Designing a nanobody against a DUF86 domain-containing protein

The target, a DUF86 domain-containing protein: MLESNKQLTYSGDEVIEVLKEIEIILVSLHKIGSYYGTKIQEYGEEKYRHEYERETTRFIDEWGVTHKLANIRKILSGKFDNTLDVDNMDDLEKAMEGLENWSKPINKLER

The starting nanobody binder, numbered sequentially along its chain: DVQLQASGGGSVQAGGSLRLSCVASQNVDSFKYTGWYRQVPGSQRERVALIDGAGIIYAGSVEGRFTISRDNAKNSIYLQMNNLKPEDSAVYYCRARNKDIYWGQGTQVTVSS

This is the structural model for those sequences.
């Protein structure tokens, strides 16, 4: 890791902007999970599972969760020195290498 | 086998604009990451702008002045460079990456005071 990337300085306003985006996503997903968790406990998974999945997907789409996460990443990554190492990777690229991301299902499941 | 061909470099006065183009031999959507990098003599290459499925990231020094875009119909990646400064002078490279890294040839950008 480059010496310049060992300590990064952010303004308090930048940190607060990131925390507000996180708060909206985290609290909303927790509330959805808690509400449908209670419904599933009371009425069974078959009755409320589809609605839980639908409302979760709707929140992600309608509240721009991907856009909010992209904005968080933009703010946090913006202070890094992006100089490539001899392996043609910068410090962020190296740190993200090996992270597992979603891929389409092997059995091609619906939804 | 992936081929990338960069073009559009040149000489401009400070405050001027240039548009770089990079044409890929295959669908640019097939790459997780595509972007533009630059190198000043005596230094290592640095990332200038990146597009992935989640969005766009710019180096802090070019944000607000440079715009990366992608045209899937033309298998092309563009870098619009506005309000150019002498410190933007460099050889610019396009790159496409999944596990393997593919580079275009460099195109020189020279910004005069």
């Amino acid at each position: 890791m480059l010496e310049s990337n060992k300590q990064l300085t952010y303004s308090g306003d930048e940190v607060i902007e990131v925390l507000k985006e996180i708060e909206i996503i985290l609290v909303s997903l927790h509330k959805i999970g808690s509400y449908y968790g209670t419904k599933i406990q009371e009425y069974g998974e078959e009755k409320y599972r589809h609605e839980y999945e639908r409302e979760t997907t709707r929140f992600i789409d309608e509240w721009g969760v991907t856009h909010k996460l992209a904005n968080i990443r933009k703010i946090l990554s913006g202070k890094f020195d992006n100089t490539l190492d001899v392996d043609n990777m910068d410090d962020l690229e190296k740190a993200m290498e090996g992270l597992e991301n979603w891929s389409k299902p092997i059995n091609k499941l619906e939804r | 086998d992936v081929q990338l061909q960069a073009s559009g470099g040149g000489s401009v006065q400070a405050g001027g604009s240039l548009r770089l183009s990079c044409v890929a031999s295959q669908n640019v959507d097939s790459f997780k990451y595509t972007g533009w990098y630059r190198q000043v003599p005596g230094s290592q290459r640095e990332r200038v702008a990146l597009i992935d499925g989640a969005g766009i990231i710019y180096a802090g020094s070019v944000e607000g002045r440079f715009t990366i875009s992608r045209d899937n119909a033309k298998n092309s990646i563009y870098l619009q460079m506005n309000n150019l400064k002498p410190e933007d002078s460099a050889v610019y490279y396009c790159r496409a990456r999944n596990k393997d890294i593919y580079w275009g040839q460099g195109t020189q950008v020279t910004v005069s005071s």

Every structure and binding outcome described here is a computational prediction, not a measurement.

Q: In the starting binder, Ala54 in CDR2 grazes the target's Ala70 and Arg73. Arg95 in CDR3 forms a salt bridge with target Glu93 and hydrogen-bonds to the backbone of target Asn88. Do the swaps A54P and R95L together reduce predicted binding?

A: Yes, greatly, and the starting binder remains the working design. No reliable bound arrangement emerges. Leucine cannot make arginine's polar contacts, and proline restricts the backbone, so either swap could be responsible.

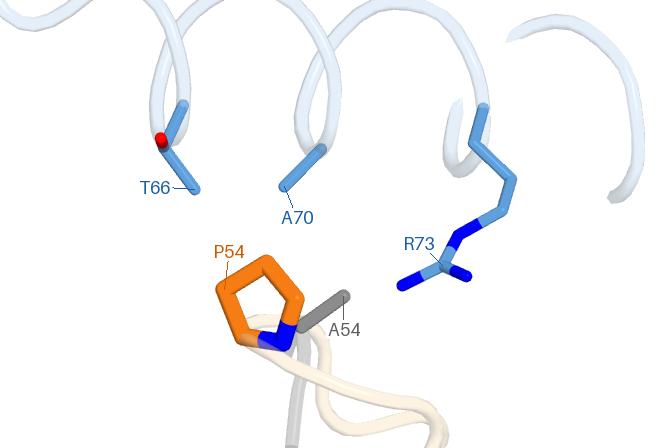
Close-up of A54P with target Thr66, Ala70 and Arg73, showing the old side chain in gray, the new in orange and target residues in blue. Each close-up shows one of several predicted models, with close polar atoms joined by dashes; a bond that most other predictions lack is treated as absent in the text.

Q: Binder Ile56, in CDR2, has no stable contact with the target. Is I56T predicted to be affinity-enhancing, affinity-reducing or neutral?

A: Strongly affinity-enhancing in the model, so it enters the working design. Thr56 only brushes target Arg73 and Lys74, and binder Glu63 loses its salt bridge to Lys74. These contacts hardly explain the gain, though a small polar side chain may suit the charged surroundings.

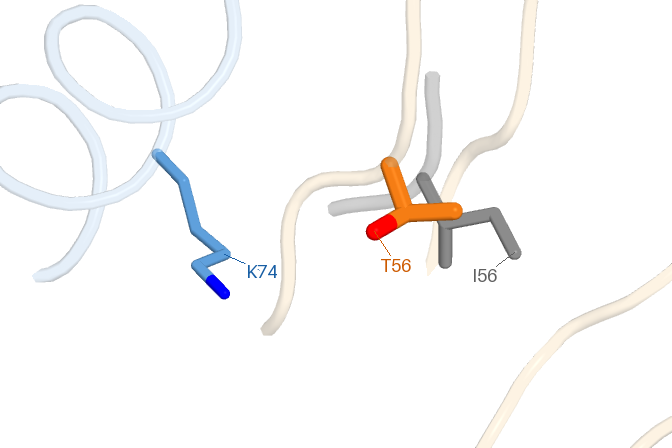
Close-up of I56T with target Lys74.

Q: Binder Ala54 lies lightly against Ala70 and Arg73 on a target helix. Does A54H enhance predicted binding?

A: No, it reduces it sharply. His54 packs against target Thr66, and the bridge from binder Glu63 to target Lys74 returns. The ring may be too bulky to let the loop sit as before.

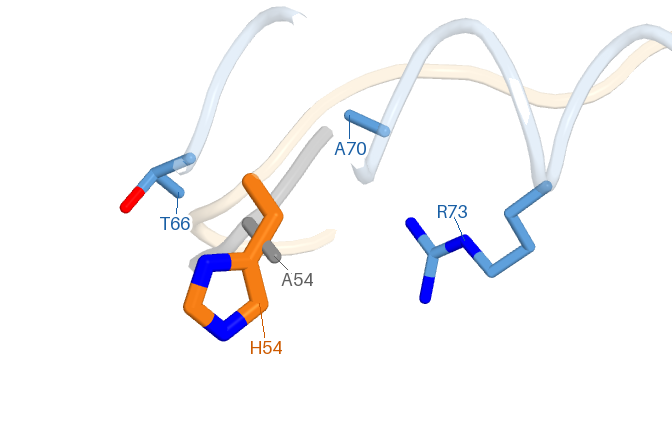
Close-up of A54H with target Thr66, Ala70 and Arg73.

Q: Would A54L, at the same binder alanine beside target Ala70 and Arg73, likely compromise the modelled hold?

A: Yes, severely. Leu54 packs against target Arg73, and binder Glu63 again pairs with target Lys74. Leucine and histidine differ in chemistry but both reach well beyond alanine, which suggests that room is limited.

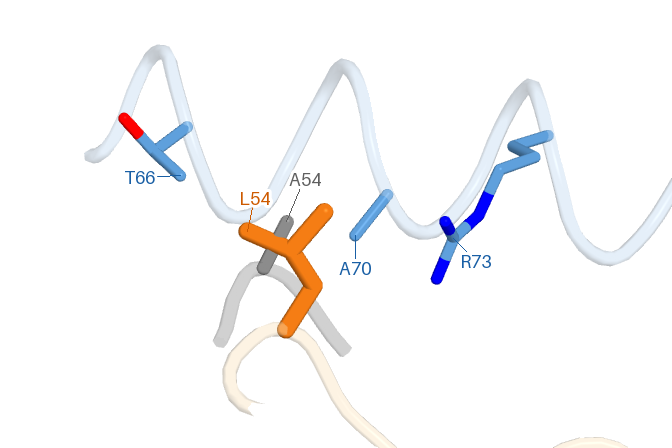
Close-up of A54L with target Thr66, Ala70 and Arg73.

Q: Binder Asp52, in CDR2, forms a salt bridge with target Arg73. Does D52E do anything to predicted binding?

A: Yes, it weakens it greatly. Glu52 still makes the bridge, so no lost contact accounts for the drop. Its extra methylene may force the pair into a less comfortable geometry.

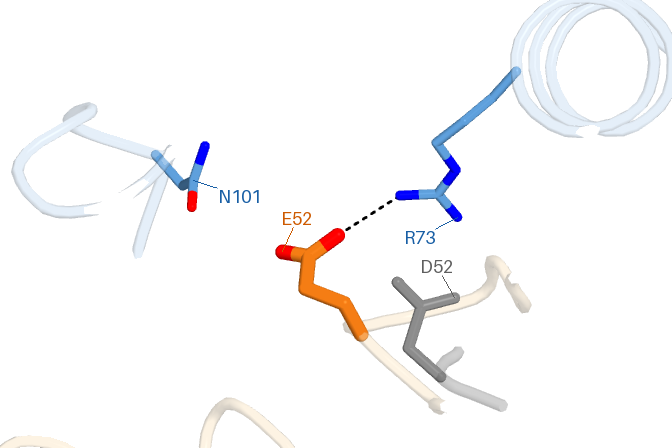
Close-up of D52E with target Arg73 and Asn101.

Q: Binder Tyr58, in CDR2, just reaches target Gly78. Does Y58K reduce computed binding?

A: Yes, by a wide margin. Lys58 finds no lasting partner on the target. The swap removes an aromatic ring and puts a positive charge near target Lys74, and both changes may be costly.

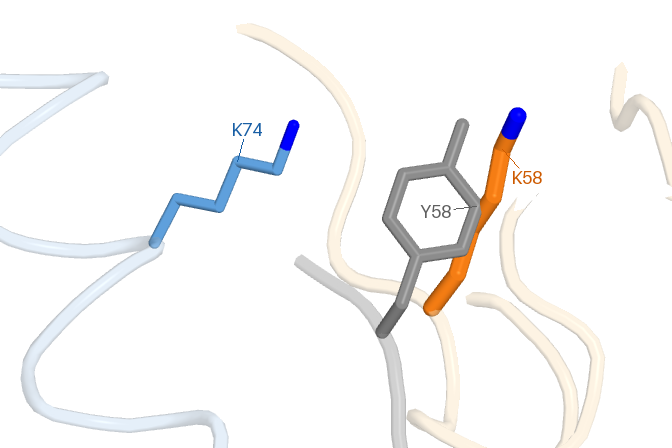
Close-up of Y58K with target Lys74.

Q: Binder Thr56 skims target Arg73 and Lys74. How would you classify the predicted effect of T56F: affinity-enhancing, affinity-reducing or neutral?

A: Affinity-reducing. Phe56 keeps no steady contact with the target. Like the original isoleucine, it is nonpolar and larger than threonine, which may be a poor match for these charged neighbours.

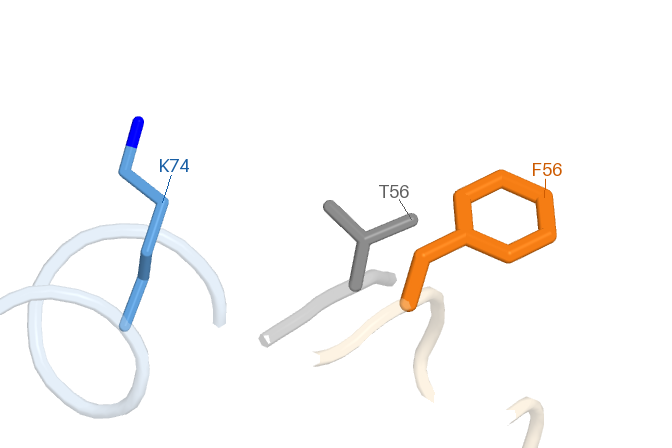
Close-up of T56F with target Lys74.

Q: Binder Gly55, in CDR2, makes glancing contact with target Arg73. Does G55T enhance modelled binding?

A: No, it reduces it greatly, even though Thr55 packs against target Ala70 and hydrogen-bonds to Arg73. Glycine allows backbone angles that a branched residue resists, so the loop may pay more in strain than it gains in contact.

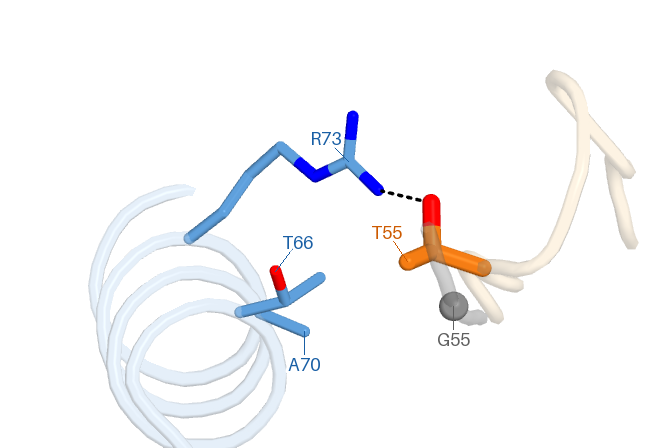
Close-up of G55T with target Thr66, Ala70 and Arg73.

Q: Binder Thr56 brushes target Arg73 and Lys74, while binder Arg95 bonds to target Glu93 and the Asn88 backbone. Would T56L with R95I likely compromise the predicted hold?

A: Yes, severely, and the model cannot place the binder with confidence. Both swaps replace polar groups with hydrocarbon, and isoleucine cannot form the salt bridge. This trial alone cannot divide the blame.

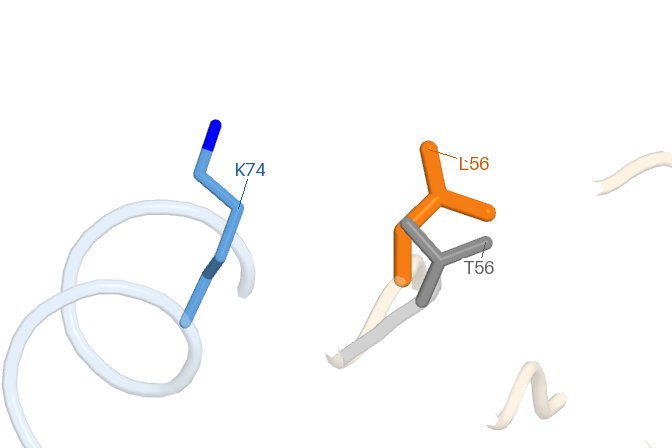
Close-up of T56L with target Lys74.

Q: Binder Tyr58 has only its faint contact with target Gly78. Does Y58D do anything to computed binding?

A: Yes, it weakens it, though less than lysine does. Asp58 forms a salt bridge with target Lys74, which may soften the loss. That either charge does worse than tyrosine suggests the ring itself is useful.

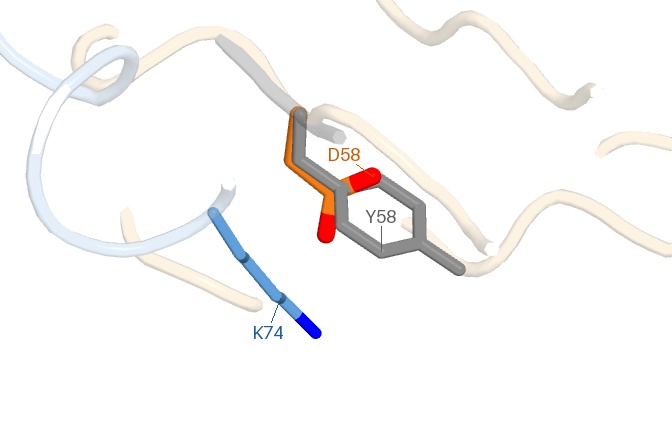
Close-up of Y58D with target Lys74.

Q: In the binder's CDR2, Ala54 grazes target Ala70 and Arg73, and Ile57 packs against target Arg73, Lys74 and Ser77. Do A54V and I57M together reduce predicted binding?

A: No, they increase it, and both join the working design. Val54 packs against target Thr66. Met57 keeps Arg73 and Ser77, while binder Tyr58 now rests on Lys74. Flexible methionine may fit the helix better, and valine may be compact enough for its site, but this trial does not separate them.

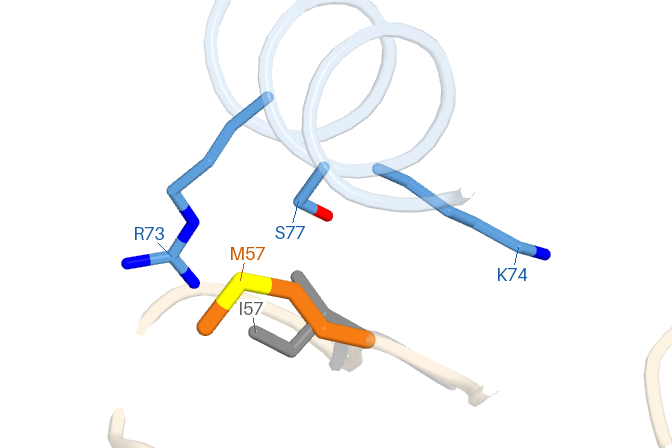
Close-up of I57M with target Arg73, Lys74 and Ser77.

Q: Binder Tyr33, in CDR1, lightly touches target Arg73, with which binder Asp52 forms its salt bridge. Is the combination of Y33P and D52K predicted to be affinity-enhancing, affinity-reducing or neutral?

A: Affinity-reducing. Pro33 has no stable target contact. Lys52 packs against Arg73 and makes a hydrogen bond to it involving backbone, but brings like charges close together. Binder Val54 gains target His67, and binder Glu63 regains target Lys74. Repulsion is a plausible cause, though the proline may also contribute.

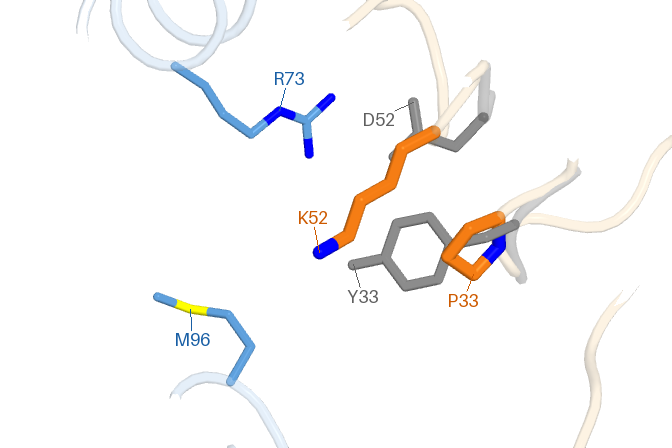
Close-up of D52K and Y33P with target Arg73 and Met96.

Q: Binder Thr56 still sits at the edge of target Arg73 and Lys74. Does T56L on its own enhance modelled binding?

A: No, it reduces it sharply. Leu56 brushes the same residues, so the contacts do not explain the difference. Isoleucine, phenylalanine and leucine all trail threonine, pointing to a preference for small size, polarity or both. The earlier loss with R95I therefore need not come from position 95 alone.

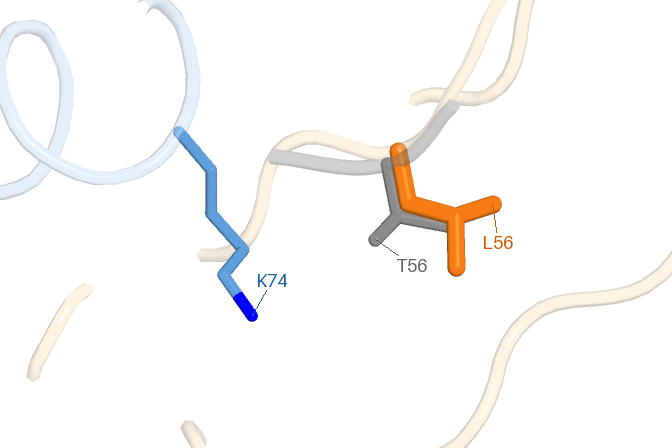
Close-up of T56L with target Lys74.

Q: Binder Thr56 lies beside target Arg73 and Lys74, and binder Arg95 links to target Glu93 and Asn88. Would T56Y with R95H likely compromise the computed hold?

A: Yes, severely, with no dependable model of the complex. Histidine is shorter than arginine and mostly uncharged, so it probably cannot keep the bridge, while tyrosine adds bulk at 56. Every variant lacking Arg95 has been hard to place, but each also carries a second swap.

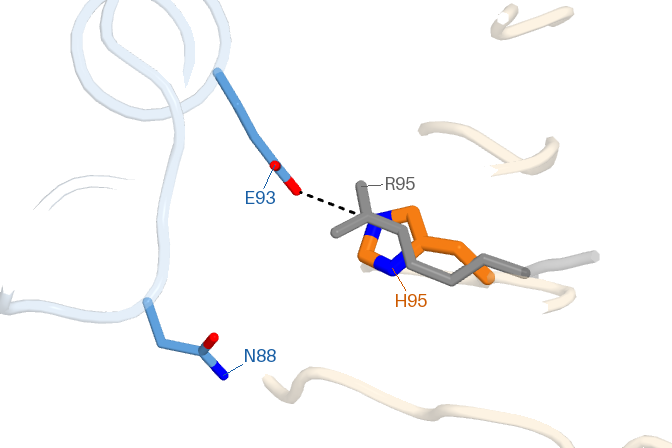
Close-up of R95H with target Asn88 and Glu93.

Q: Binder Val54 packs against target Thr66. Does reverting it with V54A do anything to predicted binding?

A: Not really; it is about neutral, and the working design keeps valine. Ala54 returns to grazing target Ala70 and Arg73. The Thr66 contact appears dispensable, which points to I57M as the main source of the pair's earlier gain.

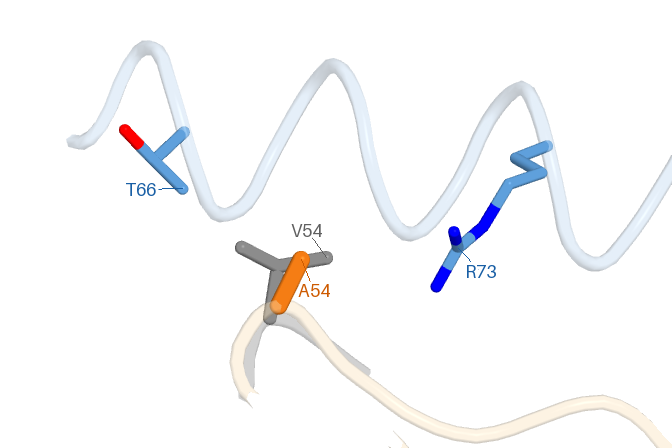
Close-up of V54A with target Thr66 and Arg73.

Q: Binder Asp29, in CDR1, makes no steady contact with the target. Does D29L reduce predicted binding?

A: No, it increases it, and the swap is kept. Leu29 has no steady target contact either, but binder Tyr33 now packs against target Glu93. The effect is probably indirect, perhaps through a shift in CDR1 or the removal of negative charge facing an acidic part of the target.

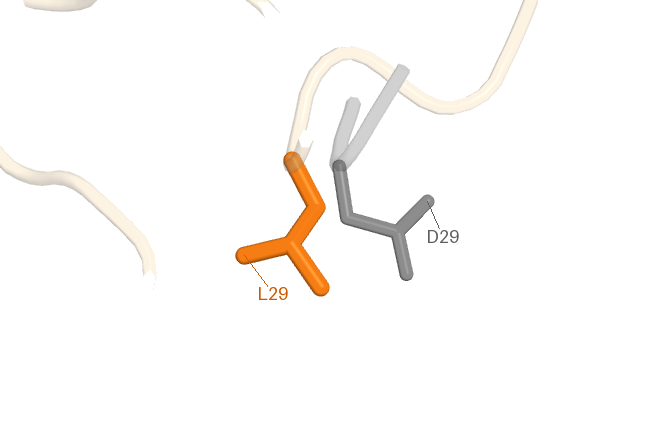
Close-up of D29L, with no target residue near enough to be drawn.

The best design overall carries D29L, A54V, I56T and I57M. It has a confidently modelled interface and is predicted to bind far better than the starting binder.

Its sequence is: DVQLQASGGGSVQAGGSLRLSCVASQNVLSFKYTGWYRQVPGSQRERVALIDGVGTMYAGSVEGRFTISRDNAKNSIYLQMNNLKPEDSAVYYCRARNKDIYWGQGTQVTVSS

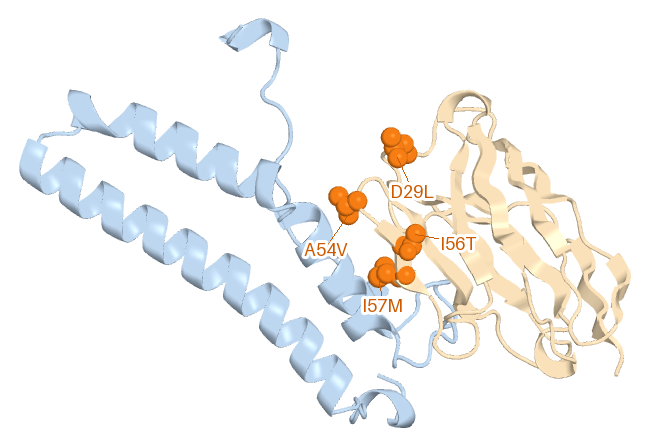
The whole final complex, with the target in pale blue, the binder in pale orange and the side chains that differ from the start as orange spheres.

The predictions favor a binder that covers both the target's basic helix face and the acidic region beside it. Against the helix, they favor the short acid Asp52 for target Arg73, flexible Met57 on target Arg73 and Ser77, and aromatic Tyr58 on target Lys74. Around these, the binder does best with alanine or valine at 54, glycine at 55 and small, polar threonine at 56.

On the acidic side, binder Arg95 and Arg97 pair with target Glu93, and Arg97 also reaches Glu97. Binder Tyr33 packs on Glu93, and leucine is preferred to aspartate at binder position 29.

The target loop from Asn82 to Asp90 is held largely by framework residues. Binder Tyr37, Arg45 and Trp103 pack on target Leu84, and binder Ile101 and Trp103 on target Asn88. Binder Arg47 hydrogen-bonds to target Asn82 and forms a salt bridge with Asp90. These positions go untested, so keeping them rests on the modelled structure alone.

The predictions argue against long or bulky side chains at binder positions 54 and 56, threonine at 55, a longer acid at 52 and a charge at 58. Reversing the charge at 52 or replacing Arg95 also looks risky, though both are seen only alongside other swaps. A new contact is no guarantee of progress, since several variants gain a salt bridge or hydrogen bond and are still predicted to bind less well.